# Designing a nanobody against ribosomal protein bS6

The target was small ribosomal subunit protein bS6 from Campylobacterota: MRKYETMFIVKSTIQPEDIEKQINQVKENITSNGGTIEATDDMGSRQLAYEINKEKRGYYYVIYFEAPTSSILELERLNNINENILRTIFIKYESNKEIGHWQTMADATKKKKTQKEESTTDETTTDKTAVENSNDTTAKPTTDEPVDKSAQEPKSE

The starting nanobody, numbered sequentially along its chain: QVQLQESGGGLVQAGGSLRLSCAASGSTSHILIEGWYRQAPGKQRELVAAIDVFDGPRYANSVKGRFTISRDNAANTVYLQMNSLKPEDTAVYYCNVKQLRSGGPDVDYWGQGTQVTVSS

This is the structural model for those sequences.
């Protein structure tokens, strides 16, 4: 058993329910091949750095998991034959320093989810939609805002 | 947050070589792209070379075969080896990192720039 991180990109032009099905299939492939999922991070739809098969956007998802090293080739194969998965990488964490970094990232991801769930429960405002609009430069649009006019995704707090 | 520290610029004669370094520190998880841009006086900033986490190195046509981008994961540092330098390579070179952020748009980080001057 080794510690892994995978990041993969799902085709974002399919229906949201189908995107979720693809993500769940990846999770099931991991567990069916002897893996255990530690944490997940739903990064959402965003612009690709390069167009892939005429797609300009993709849905990014990250999974921190443990699995037998022998399972990784099969997991790669399953993602590669899936036409709805545009890109996949797997990152192996082996040394004690690397495992420490892996655990820190996985714990931080779980902590974010826990804080988000508590905030939602405490507020009772059913329609909160909060998105932190990070500036594309220095984390604040301090000076000029030649704003790109792109609609911002929902704010998070 | 990601902090970028550039080094390695300077003055060199045509045909010479330089190696630029960009050390990243801070919260460096989920970096999608890291690379180098340059801007000559009176021109727009242009991509020189980048490493995409999925697809690997990519180069501008004007530097292909002369420049090599690489990464030292242990040092969290990206290098640009610039060989066979020409006067038209004279520019300020900027390190750039694009980081994927949960719950928000991707964030671009830029270094302060390092001057490369190639004399004829």
């Amino acid at each position: 058993m080794r510690k892994y991180e995978t990041m993969f990109i799902v085709k974002s032009t399919i229906q949201p329910e189908d995107i979720e099905k693809q993500i769940n299939q990846v999770k099931e492939n991991i567990t069916s091949n002897g893996g255990t999922i530690e944490a997940t991070d739903d990064m959402g739809s965003r612009q690709l750095a390069y167009e892939i098969n005429k797609e300009k956007r993709g849905y990014y998802y990250v999974i921190y998991f443990e699995a037998p090293t022998s399972s990784i080739l099969e997991l790669e194969r399953l993602n590669n034959i899936n036409e709805n998965i545009l890109r996949t990488i797997f990152i192996k964490y082996e040394s004690n320093k690397e495992i420490g970094h892996w655990q820190t990232m996985a714990d931080a991801t779980k902590k974010k989810k826990t804080q988000k769930e508590e905030s939602t429960t405490d507020e009772t405002t059913t329609d909160k939609t909060a998105v932190e609009n990070s500036n594309d430069t220095t984390a604040k649009p301090t000076t000029d805002e030649p704003v790109d006019k792109s609609a911002q995704e929902p704010k998070s707090e | 947050q990601v902090q970028l520290q550039e080094s390695g610029g300077g003055l060199v004669q045509a045909g010479g070589s330089l190696r630029l370094s960009c050390a990243a520190s801070g919260s460096t998880s989920h970096i999608l792209i890291e690379g180098w841009y340059r801007q000559a006086p009176g021109k727009q900033r242009e991509l020189v070379a980048a490493i995409d986490v999925f697809d690997g190195p990519r180069y501008a046509n004007s530097v292909k075969g002369r420049f090599t981008i690489s990464r030292d994961n242990a040092a969290n540092t990206v290098y640009l080896q610039m060989n066979s330098l020409k006067p038209e390579d004279t520019a300020v070179y900027y390190c750039n990192v694009k980081q994927l952020r949960s719950g928000g748009p991707d964030v671009d980080y830029w270094g302060q720039g390092t001057q490369v001057t190639v004399s004829s």

The structures and binding outcomes described here were all computed, not measured.

## CDR2 and CDR3 against the target's strands

The first mutant, F54E+R101E, was predicted to bind far worse than the starting design. The binder's Phe54, in CDR2, had rested against the target's Met7, Ile9, Tyr60, Arg87, Thr88 and Ile89, while Arg101, in CDR3, had made a backbone hydrogen bond to the target's Arg46. The mutant could not be placed reliably. A carboxylate on a largely hydrophobic patch is costly, but the two replacements could not be judged separately here.

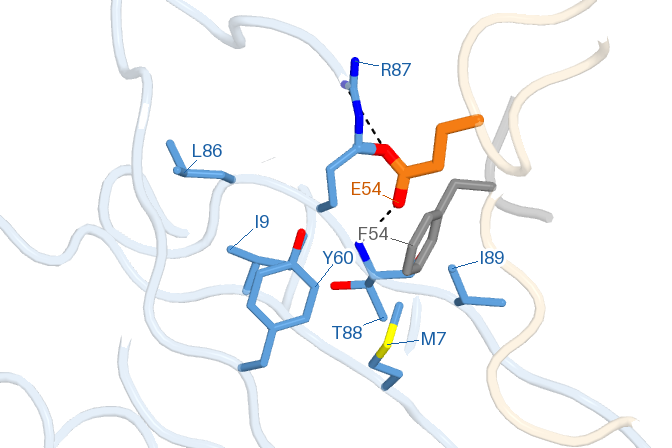
F54E with the target's Met7, Ile9, Tyr60 and Ile89, showing the old side chain in gray, the new one in orange and target residues in blue. Each close-up shows one of several predicted models, with close polar atoms joined by dashes; a bond that most other predictions lack is treated as absent in the text.

R101P was predicted to bind worse than the start. The backbone hydrogen bond to the target's Arg46 disappeared, and Pro101 only grazed Met43 and Arg46. The binder shifted, separating its Leu32 from the target's Tyr60 and its Ser102 from Met43. Proline lacks a backbone NH and restricts the chain's angles, either of which could have disturbed this stretch of CDR3.

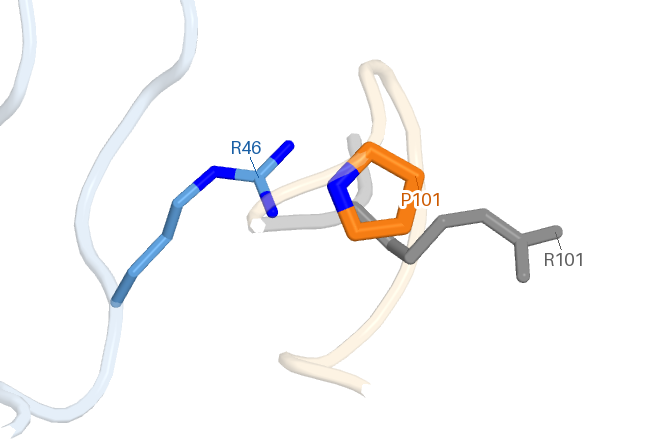
R101P beside the target's Arg46, with the old binder laid onto the new pose.

With F54M+R101K, predicted binding was far worse than for the start, and no trustworthy complex emerged. Both replacements looked mild: methionine kept position 54 hydrophobic, and lysine kept the charge at 101. Since Arg101 had bonded through its backbone, losing the flat ring against the target's Met7 and Tyr60 seemed the likelier cause, though neither change was isolated.

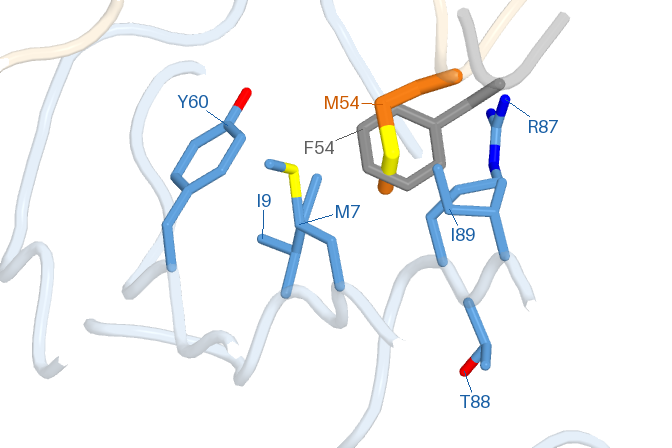
F54M with the target's Met7, Ile9, Tyr60 and Ile89.

F54L+G103P was also predicted to bind far worse than the start. The binder's Gly103, in CDR3, had only brushed the target's Arg46 and Glu153, and the mutant had no dependable pose. Leucine may have covered the Phe54 patch poorly, or proline may have denied the loop a shape that glycine allowed.

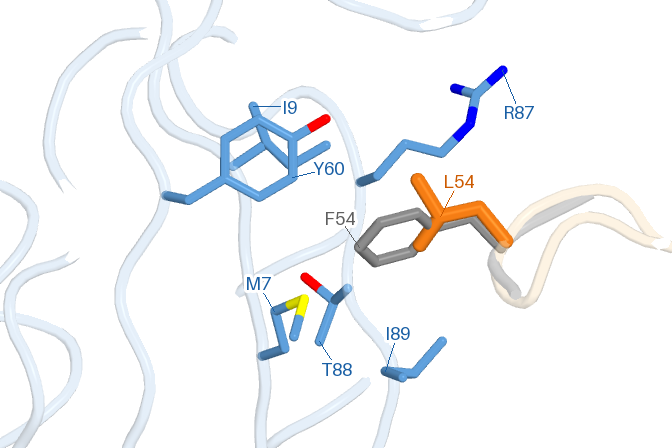
F54L with the target's Met7, Ile9, Tyr60 and Ile89, the mutant laid onto the earlier design's pose.

F54E on its own was predicted to bind far worse than the start, again without a reliable pose. This replacement was therefore enough to reproduce the first mutant's result. The likely reason was that it removed a broad nonpolar contact and put a charge against the target's Met7, Ile9 and Ile89, a cost that nearby Arg87 evidently did not repay.

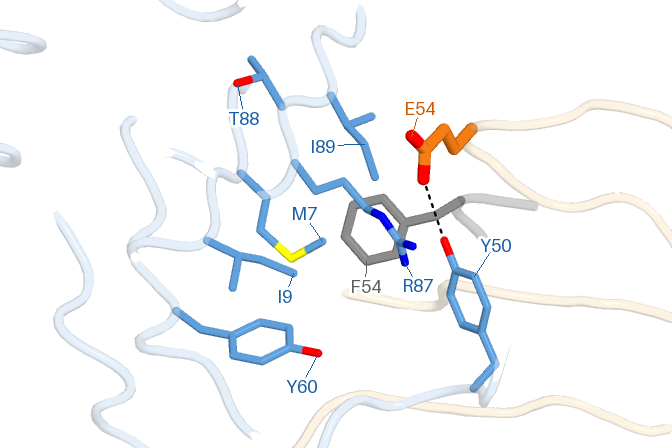
F54E with the target's Met7, Ile9, Tyr60, Arg87 and Ile89.

## Around the target's Glu5, Asp41 and Tyr50

S29G+V53Y was predicted to bind worse than the start. In CDR2, Val53 had hardly reached the target's Ile89, whereas Tyr53 lay against Met7, Ile89 and Ile91 and hydrogen-bonded to Glu5. In CDR1, however, Gly29 lost the contact Ser29 had made with the target's Met105. The pose also shifted, taking the binder's Leu32 off Met7 and its Asp52 off Tyr50. The new contacts apparently did not cover those losses, although either replacement could have been responsible.

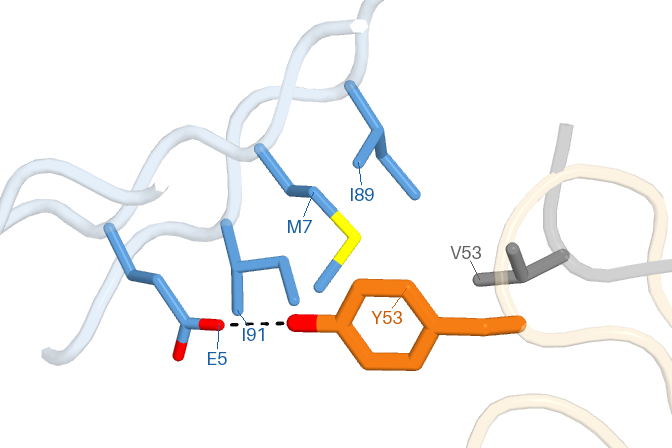
V53Y with the target's Glu5, Met7, Ile89 and Ile91.

Next came S102R, which was predicted to bind better than the start. Ser102, in CDR3, had hydrogen-bonded to the target's Asp41 and leaned on Met43. Arginine kept the Met43 contact and formed a salt bridge with Asp41, a natural pairing for a long, positive side chain.

The binder also moved. Its His30, in CDR1, gained a hydrogen bond to Asp41, left Met7, and exchanged a hydrogen bond to Tyr64 for packing against that ring. Framework Ala74 picked up a backbone hydrogen bond to the target's His101. The gain may have come from this resettling as well as the charge pair. S102R became the best design so far and was carried forward.

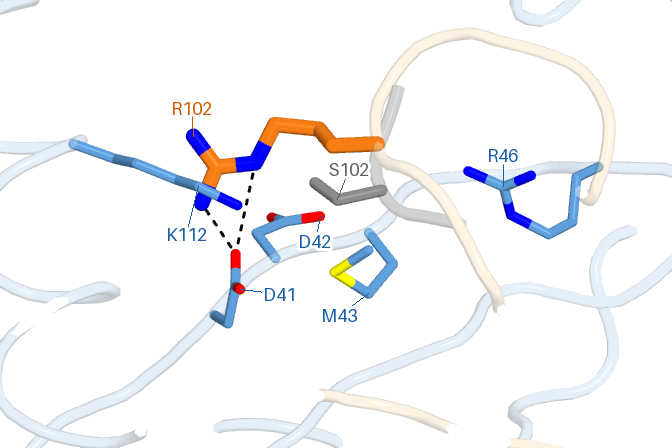
S102R with the target's Asp41, Met43 and Arg46.

Added to that design, S29T+D55P was predicted to bind far worse, and the complex could not be modelled with confidence. The binder's Ser29 had touched the target's Met105, while Asp55, in CDR2, had hydrogen-bonded to Tyr50 and formed a salt bridge with Arg87. Proline could make neither side-chain interaction and would constrain the backbone next to Phe54. That made it the stronger suspect, without clearing threonine.

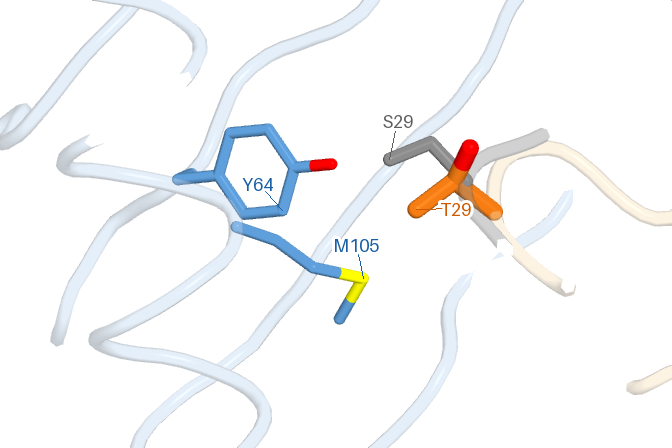
S29T with the target's Tyr64 and Met105.

Predicted binding for F54H+R58Y was far worse than for the best design so far, with no credible pose. Arg58, in CDR2, had by then only a faint contact with the target's Tyr50. Histidine kept a ring at 54, but a smaller, more polar one that probably suited Met7, Ile9 and Ile89 less well. A contribution from Tyr58 remained possible.

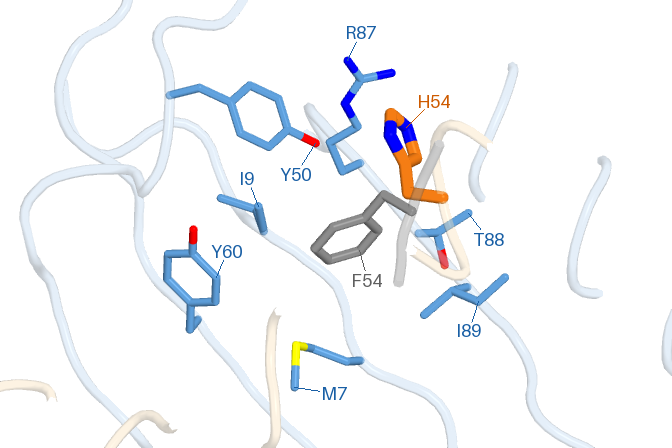
F54H with the target's Met7, Ile9, Tyr60 and Ile89, the mutant laid onto the earlier design's pose.

## The rim of the interface

Y59R+D108N was predicted to bind better than the best design so far. Neither position 59, in CDR2, nor 108, in CDR3, touched the target consistently before or after, so the contacts did not explain the gain. The pose shifted, perhaps through altered loop shape or the binder's more positive charge. Both replacements were kept alongside S102R.

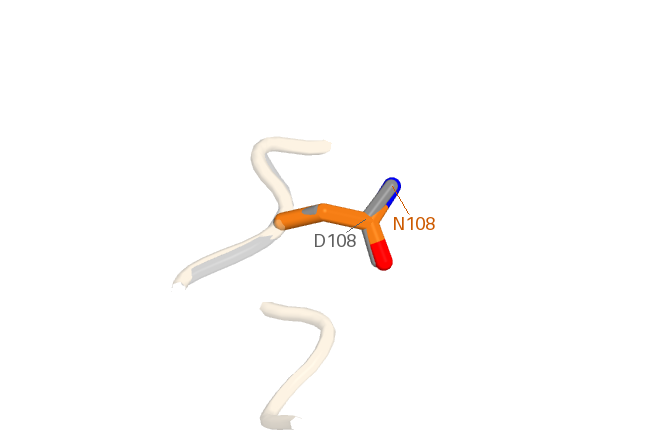
D108N, with the old binder laid onto the new pose and no target residue close enough to draw.

On that background, T28I+Q99R was predicted to bind better still. Neither Thr28, in CDR1, nor Gln99, in CDR3, had held a stable contact with the target. Ile28 now just reached the target's Met105, and Arg99 skimmed Asp122 and Thr125. Nonpolar beside nonpolar and positive beside negative were sensible matches, but such light contacts could hardly account for the result by themselves, and the binder took a different pose. This mutant became the best design so far, with both replacements retained.

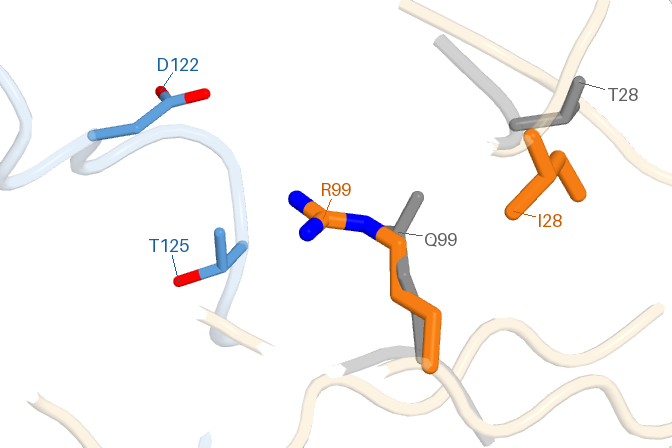
T28I and Q99R with the target's Asp122 and Thr125, the old binder laid onto the new pose.

## The charge pairs

D55E+R102K was predicted to bind about as well as the best design so far and was not adopted. The binder's Glu55 preserved the salt bridge to the target's Arg87, but packed against Tyr50 in place of hydrogen-bonding to it. Lys102 lost the salt bridge to Asp41 and lay against Met43. With a shift in pose, the binder's Val53 settled onto the target's Ile89. Gains and losses may have cancelled, but the Asp41 salt bridge was dispensable in this combination.

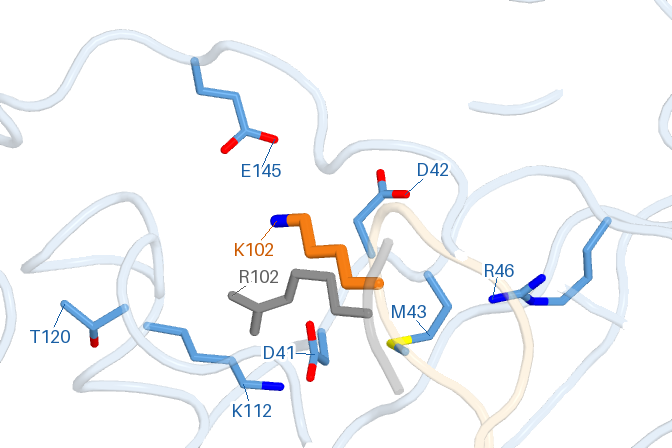
R102K with the target's Asp41, Met43 and Arg46.

For R99G+D106L, the prediction was far worse binding than for the best design so far. Gly99 gave up the light contacts with the target's Asp122 and Thr125. Asp106, also in CDR3, had formed a salt bridge with the target's Arg46, whereas Leu106 rested on Ala49 in a different overall pose. Losing that charge pair was a plausible cause, though glycine could also have loosened the loop.

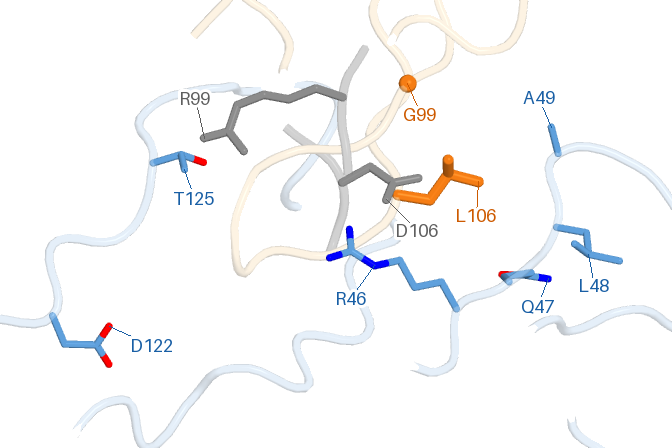
D106L and R99G with the target's Arg46, Ala49, Asp122 and Thr125.

## The surface around the target's Met7

F54Y+L100K was predicted to bind far worse than the best design so far and yielded no reliable complex. Leu100, in CDR3, had nestled against the target's Met7, Met43, Arg46 and Tyr60, sharing Met7 and Tyr60 with Phe54. Lysine would bring a positive charge onto that mostly nonpolar surface, close to Arg46. Tyrosine added only a hydroxyl at 54, and whether that alone would be tolerated remained unknown.

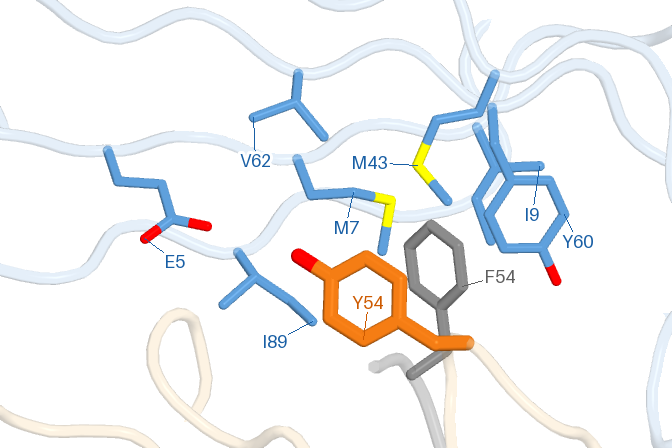
F54Y with the target's Met7, Ile9, Tyr60 and Ile89.

L32Y+P57L was likewise predicted to bind far worse than the best design so far, and its placement was uncertain. The binder's Leu32, in CDR1, had packed against the target's Met7, where a bulkier tyrosine may not have fitted. Pro57 had made no lasting target contact, but could have shaped the CDR2 loop carrying Phe54 and Asp55.

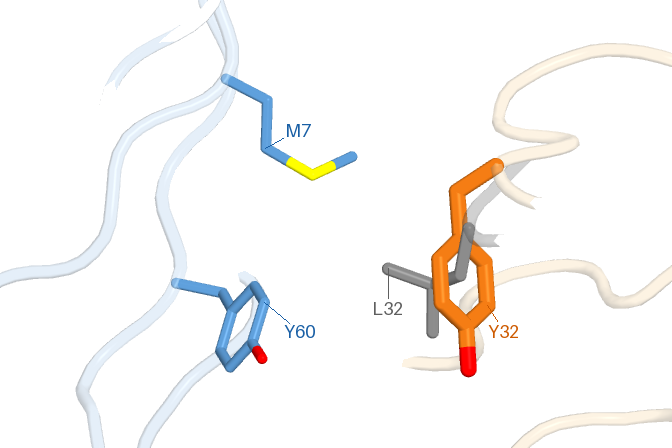
L32Y with the target's Met7 and Tyr60, the mutant laid onto the earlier design's pose.

## The resulting interface

The best design overall carried T28I+Y59R+Q99R+S102R+D108N and was predicted to bind far better than the start, with a confidently modelled interface.

Its sequence was: QVQLQESGGGLVQAGGSLRLSCAASGSISHILIEGWYRQAPGKQRELVAAIDVFDGPRRANSVKGRFTISRDNAANTVYLQMNSLKPEDTAVYYCNVKRLRRGGPDVNYWGQGTQVTVSS

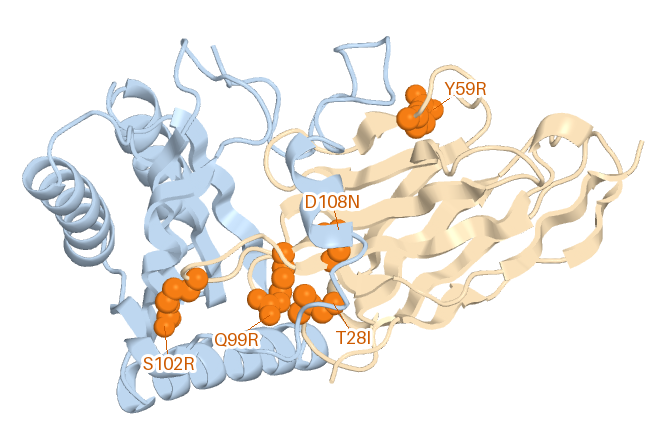
The whole final complex, with the target pale blue, the binder pale orange and side chains that differ from the start as orange spheres.

The predictions favored a hydrophobic center on the target's strands, with the binder's Phe54 covering the patch around Met7, Ile9, Tyr60 and Ile89, and leucines at 32 and 100 also meeting Met7. Every mutant lacking Phe54 was predicted to bind far worse, although only glutamate was tried alone.

Around that center, they favored an acidic side chain at binder position 55 for the target's Arg87, aspartate at 106 for Arg46, and a long, positive side chain at 102 near Asp41 and Met43. The binder's His30 also hydrogen-bonded to Asp41, and the backbone at 101 and 104 bonded to Arg46. On the target's helical region, the binder's Ser27 and Ser29 met Met105, while framework Asn73, Ala74 and Asn76 engaged Glu98, Lys97 and His101. Those framework positions were never varied.

The predictions argued against charge in the hydrophobic center and proline at 101. Less directly, since these came in pairs, they also disfavored proline at 55 or 103, extra bulk at 32 or 53, and removing the acid at 106. The modelled gains all came from leaving the central residues intact and changing the periphery, in each case with added positive charge and a change in pose.